# Side-chain substitutions in a minibinder against a bacterial PASTA domain-containing protein

The surface covered by the binder on this bacterial PASTA domain-containing protein spanned several strands and their neighbouring loops. It combined exposed aromatic rings, a group of lysines and an acidic C-terminal tail. The 78-residue minibinder met it mainly through helix 1, with further contacts from helix 2. All structures and binding outcomes described here were computed, and none was measured experimentally.

Target sequence: MPVVTGTAYWASVLTPNTNYEPVYTVNLVVPDDIAKDFKERGFTIKEMNEGPALVIKRKVNGAKGRINPAPDLVDRAKQPINVSVGNGSTVRVLYKEWASEYKGTLFKGLDFCKMQVLDLVEYGGMDDDFEIETDEEIDDL

Starting binder sequence: SLENMSEDELDKELDFLDFLIDLKLLEISNQYKRAKKELKGAPESEFQRVKSIFKSQEEAIKNAYMSASNKVRALLAQ

The predicted pose of the binder on its target:
Amino acid sequence: MPVVTGTAYWASVLTPNTNYEPVYTVNLVVPDDIAKDFKERGFTIKEMNEGPALVIKRKVNGAKGRINPAPDLVDRAKQPINVSVGNGSTVRVLYKEWASEYKGTLFKGLDFCKMQVLDLVEYGGMDDDFEIETDEEIDDL
Amino acid sequence: SLENMSEDELDKELDFLDFLIDLKLLEISNQYKRAKKELKGAPESEFQRVKSIFKSQEEAIKNAYMSASNKVRALLAQ
């Protein structure tokens, strides 16, 4: 199973993001050479202020009415943990590549299978900082 | 039309809609970053106006996606 290490942003691992369709997701900032490799293989790269990011996600609602399980979340010792993965955390993501061809378009994605937290940045309070809006709010997808 | 599609085609339509919204949101994000760069030195009110425009575009695209995907899901539930 392929694994990639990077810096996590806007992670929804055990609780899905519900802004529109419910989805488990992470934007994973990776070194430029890693991002270039994925881009050359046909995957979409999100350019974040922090660097190029893989978008790794899993829809809650799958094919044939299936409800997909949340990704596993583990610590350095591979023990299950229940934490919010704060922006800037160093993580390792286990993913599965998929491809589909439809209406003449080939498109690819990265299925979010598991996250291992290597260095956690804790998300304090779960609130926005109401004193200052940041550019990161429009990129929160 | 969607009502003539098989279950497999409807599942592929959902994946395609996910692909399209991801591309549209990426485009908006990149356009916003460029617009912010062009606002260097501008007053805060101009910065907030531009941010509001892009947030409105983002919301419109999300709403369109939800409308389209809900129609497909309703057909799959039959």

Each round introduced one or two substitutions into the incumbent, the best design up to that point, and compared the variant with it.

## Round 1: F47Y

Binder F47, in helix 2, had no persistent contact with the target. With tyrosine in its place, the design was predicted to bind about as well, and the starting sequence remained the incumbent. Y47 also found no lasting partner, which probably left its hydroxyl little to contribute.

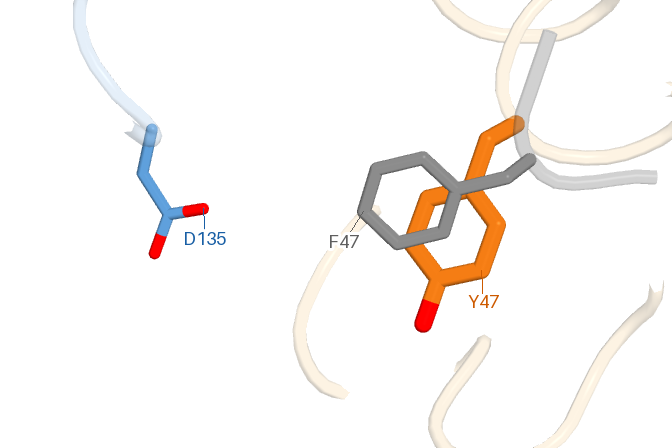
F47Y with target D135, showing the old side chain in gray, the new one in orange and the target in blue. In every panel, a dashed line is a polar contact in that particular model; some don't hold up in repeat predictions, and the text doesn't count them.

## Round 2: I21K

Lysine replaced binder I21, a helix 1 residue that rested against target Y20. The variant was predicted to bind better and became the incumbent. K21 lay near target K57, an ordinarily unfavorable pairing, while binder D18 switched its salt bridge from target K59 to K57. The benefit may have come from this rearrangement of charges, since the lysine's own contacts did not explain it.

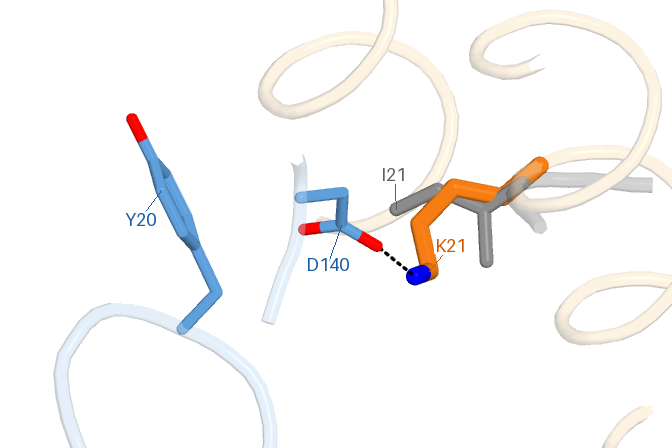
I21K with target Y20 and D140.

## Round 3: F19I

Binder F19 in helix 1 lay against target T105 and F107. The isoleucine variant was predicted to bind worse and was set aside. I19 touched target W98 and F107, but the binder shifted and its D11 lost contact with target A63. A branched aliphatic side chain may have fitted beside F107 less well than a flat ring.

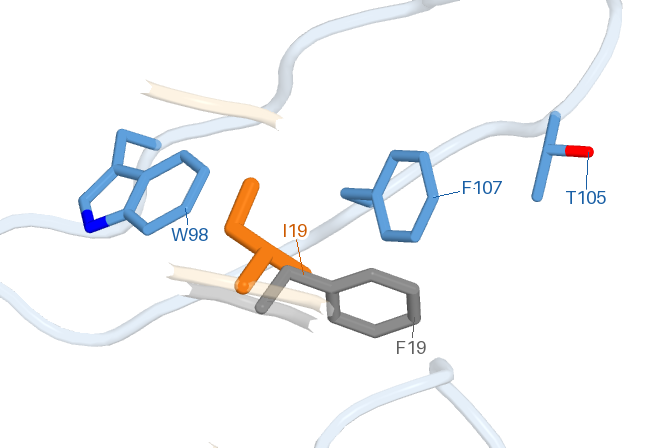
F19I with target W98, T105 and F107.

## Round 4: N63T

Binder N63, a helix 2 residue without a stable target partner, was changed to threonine. Predicted binding was essentially unchanged, so the incumbent stayed. T63 likewise made no sustained contact, consistent with a position of little importance to the interface.

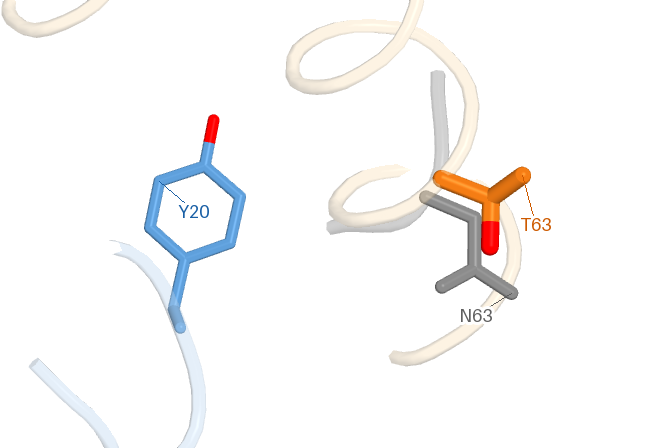
N63T with target Y20.

## Round 5: F16V and L25Y

Two helix 1 residues changed together: F16, which contacted target Y102, K103, T105 and F107, and L25, which had no consistent contact in the incumbent. The variant was predicted to bind far worse and was discarded. It could not be placed reliably on the target, leaving its contacts unknown. Loss of the large F16 ring was a plausible cause, although the added bulk at position 25 could also have been responsible.

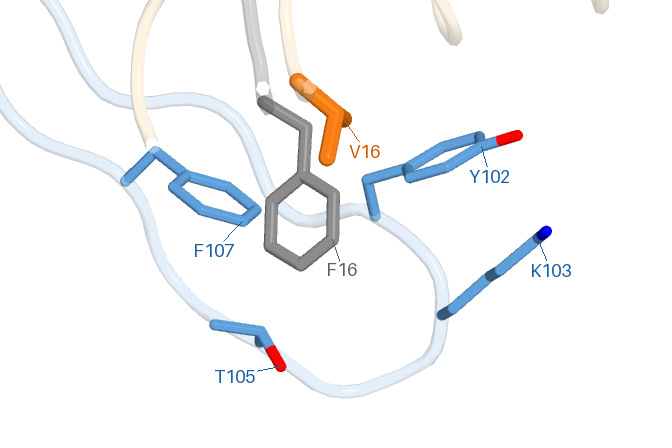
F16V with target Y102, K103, T105 and F107.

## Round 6: F16Y

Binder F16, with the same four target neighbours, was next replaced by tyrosine alone. This design was predicted to bind much like the incumbent and was not adopted. Y16 kept target Y102, K103 and F107 but not T105, suggesting that an aromatic ring preserved the packing that mattered.

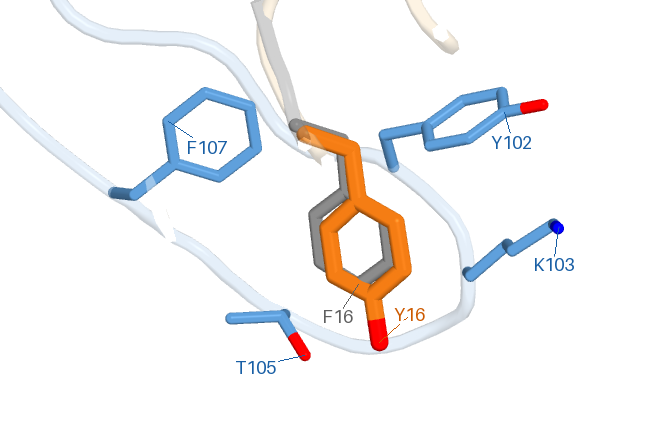
F16Y with target Y102, K103, T105 and F107.

## Round 7: F19H

Histidine took the place of binder F19 beside target T105 and F107. The prediction showed no appreciable change in binding, and phenylalanine was retained. H19 contacted only F107. Taken with the isoleucine result, this suggested that a planar ring mattered more here than hydrophobicity alone.

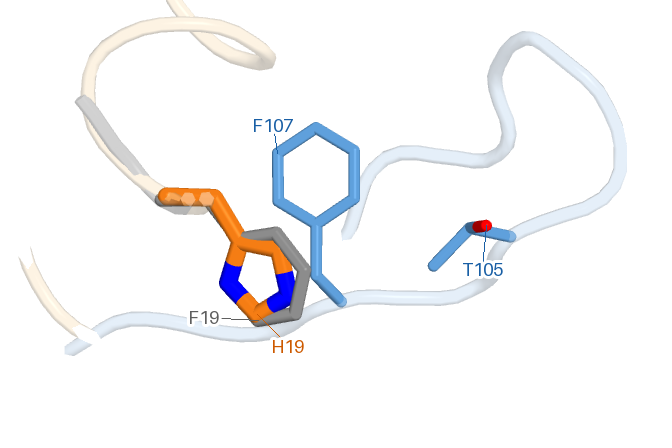
F19H with target T105 and F107.

## Round 8: L26S

Binder L26 in helix 1 only grazed target T44 and I45. Shortened to serine, it gave a design predicted to bind comparably, and the incumbent stood. S26 hydrogen-bonded to the backbone of target I45, perhaps exchanging marginal packing for a polar contact of similar worth.

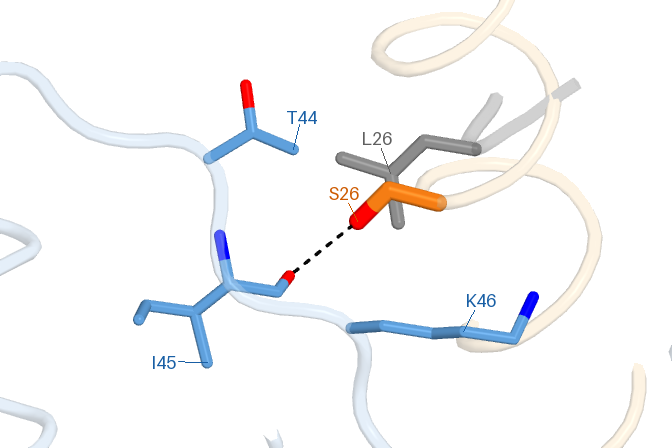
L26S with target T44, I45 and K46.

## Round 9: E59N and K62R

In helix 2, binder E59 hydrogen-bonded to target Y20, while binder K62 touched Y20 and formed a salt bridge with target D140. Substituting both left predicted binding about level, and neither change was kept. N59 merely brushed Y20, and R62 lay against target Y20 and L141. The lost polar contacts were possibly dispensable, or offset by the new packing.

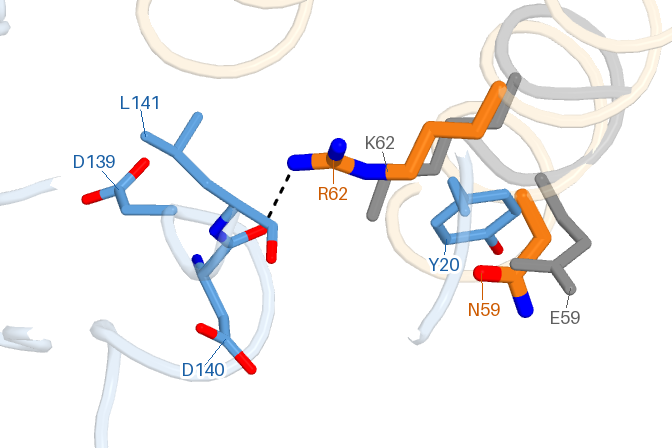
E59N and K62R with target Y20, D139, D140 and L141.

## Round 10: K33R

Binder K33 in helix 1 donated a hydrogen bond to the backbone of target E47. The arginine variant was predicted to bind no better or worse, so lysine stayed. R33 lay along target E47 and M48 and hydrogen-bonded to N49. Either long, basic side chain appeared able to find a partner here.

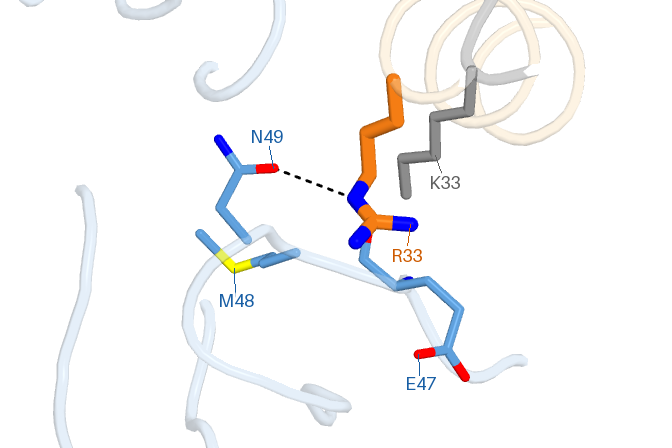
K33R with target E47, M48 and N49.

## Round 11: D8W and K12V

Near the start of helix 1, binder D8 formed a salt bridge with target K64, and binder K12 leaned on target Y102. The double variant was predicted to bind far worse and was rejected. The binder moved, and W8 found no stable partner, although V12 still touched Y102. Losing the salt bridge may have contributed, as may valine's low helix propensity, but the two effects were not separated.

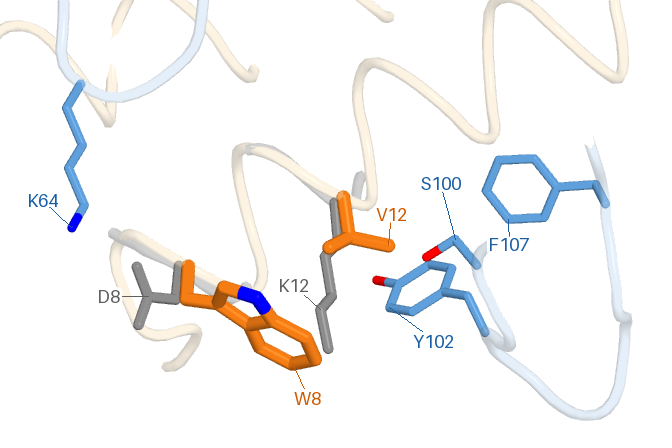
D8W and K12V with target K64, S100, Y102 and F107.

## Round 12: S29Y

Binder S29 in helix 1 made no lasting target contact in the incumbent. With tyrosine there, the design was predicted to bind better and was carried forward. Y29 reached target K46 and the tail residues I138, D139 and L141, hydrogen-bonding to D139. The binder shifted, giving up some packing at target A63, T105 and F107. The large ring probably filled space that serine could not span.

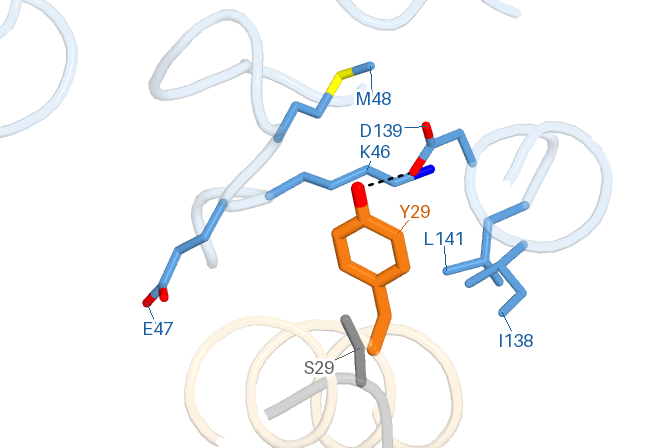
S29Y with target K46, E47, M48, I138, D139 and L141.

## Round 13: R34K

Lysine replaced binder R34, a helix 1 residue that formed a salt bridge with target E47. The variant was predicted to bind worse, and arginine was kept. K34 had no persistent target contact despite carrying the same charge, so the bridge probably depended on arginine's longer reach and broad guanidinium group.

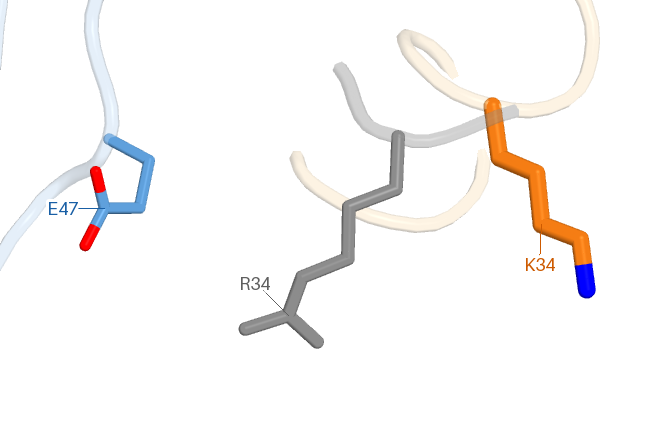
R34K with target E47.

## Round 14: Y29K

Binder Y29, which linked target K46 to the tail, was changed to lysine. The resulting design was predicted to bind far worse and was dropped. K29 touched only target L141, the binder shifted, and its L26 lost contact with target T44 and K46. A positive charge near the acidic tail apparently could not replace the ring's packing.

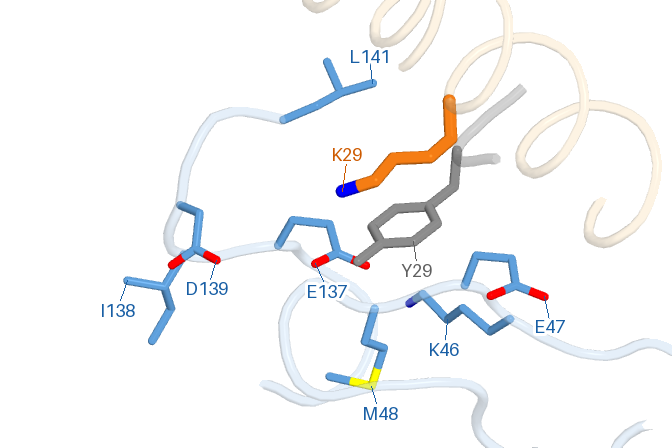
Y29K with target K46 to M48, E137 to D139, and L141.

## Round 15: L23Q and Y32K

In helix 1, binder L23 made glancing contact with target T44, while binder Y32 lay against target D135 and I138 and hydrogen-bonded to D135. With both substituted, the design was predicted to bind better and became the incumbent.

Q23 hydrogen-bonded to T44, and K32 both touched target L141 and hydrogen-bonded to its backbone. The repositioned binder recovered packing at target A63, T105 and F107, although its Y29 lost the hydrogen bond to target D139. Either new polar contact, or the shift itself, may have supplied the gain.

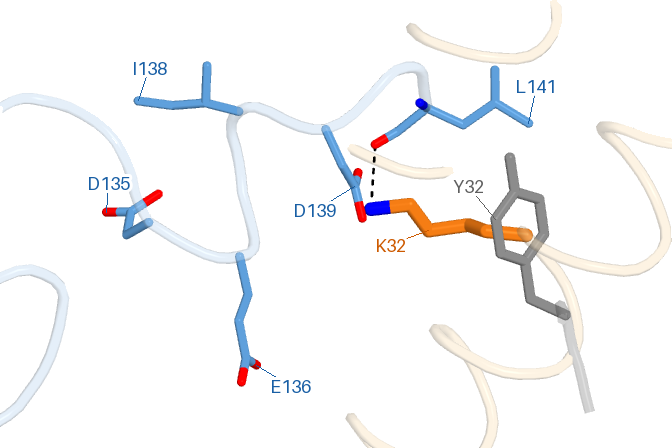
Y32K with target D135, E136, I138, D139 and L141.

## Round 16: Q23I

Binder Q23, hydrogen-bonded to target T44, was replaced by isoleucine. This variant was predicted to bind worse, leaving glutamine in place. I23 only skimmed T44, and binder D18 lost its salt bridge with target K57. The result supported a role for a polar side chain at position 23, without establishing how much K32 had contributed.

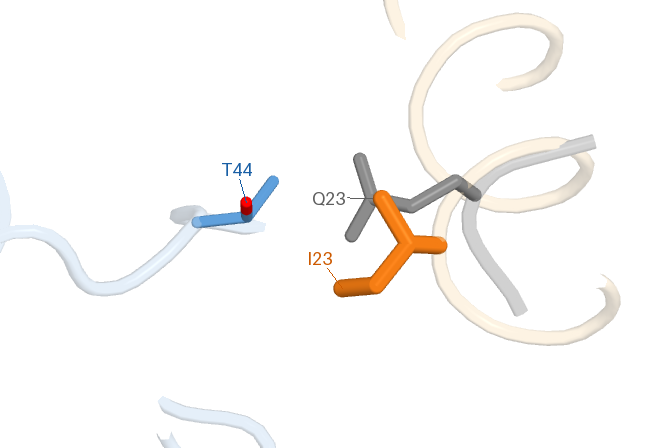
Q23I with target T44.

## Round 17: K12L

Leucine replaced binder K12 against target Y102. The design was predicted to bind about equally well, and the incumbent was unchanged. L12 preserved the contact, suggesting that lysine had served mainly through its hydrocarbon stem.

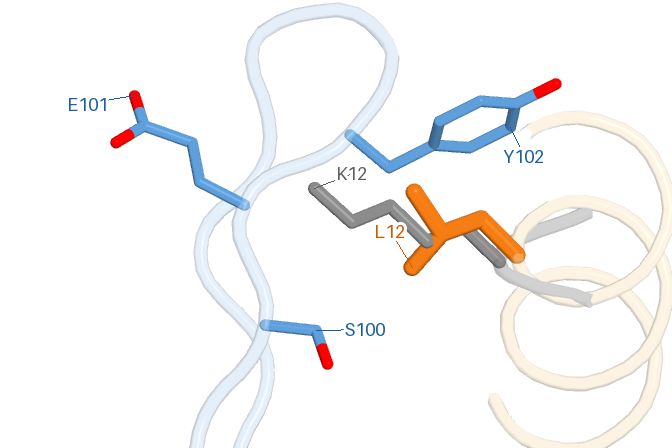
K12L with target S100, E101 and Y102.

## Round 18: D15W and F47Y

Binder D15 in helix 1 formed a salt bridge with target K59 and touched F107, while binder F47 now rested against target D140 and L141. The double variant was predicted to bind worse and was not retained. W15 contacted target K59, W98 and F107 but could not pair with the lysine's charge, and Y47 kept only L141. The lost salt bridge was a plausible cause. However, F47Y had been neutral only when that position lacked contacts, so it could not be cleared here.

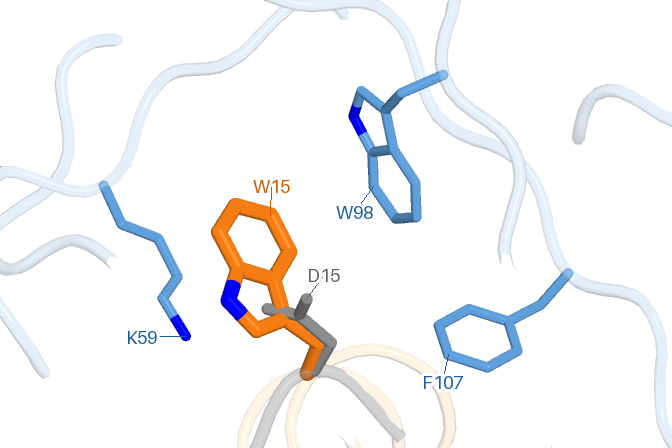
D15W with target K59, W98 and F107.

## The final design

The best design came from round 15 and carried I21K, L23Q, S29Y and Y32K. It was predicted to bind far better than the starting design, with a confidently modelled interface.

Final binder sequence: SLENMSEDELDKELDFLDFLKDQKLLEIYNQKKRAKKELKGAPESEFQRVKSIFKSQEEAIKNAYMSASNKVRALLAQ

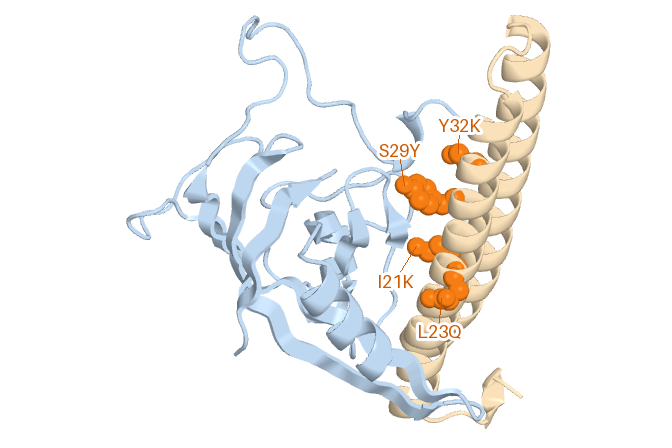
The final complex, with the target in pale blue, the binder in pale orange and side chains that differ from the start as orange spheres.

## What this target wants from a binder

The predictions favored an acidic stripe along helix 1, with binder D8 and D11 facing target K64, E13 facing K103, D15 facing K59, and D18 and D22 facing K57. Beside it, they favored rings at binder positions 16 and 19 against the target surface around F107, tolerating tyrosine at 16 and histidine at 19.

Farther along the binder, the preferred residues were lysine at 21, tyrosine at 29 against target K46, and arginine at 34, which could reach target E47. Glutamine at 23 and lysine at 32, introduced together, supplied hydrogen bonds to target T44 and L141. Helix 2 added contacts with target Y20, E21 and the tail, although no substitution tried there improved predicted binding.

The predictions argued against isoleucine at binder positions 19 or 23 and lysine at 29 or 34. Less certainly, because the substitutions came in pairs, they also disfavored removing the ring at 16 or exchanging the salt-bridging aspartates at 8 and 15 for tryptophan.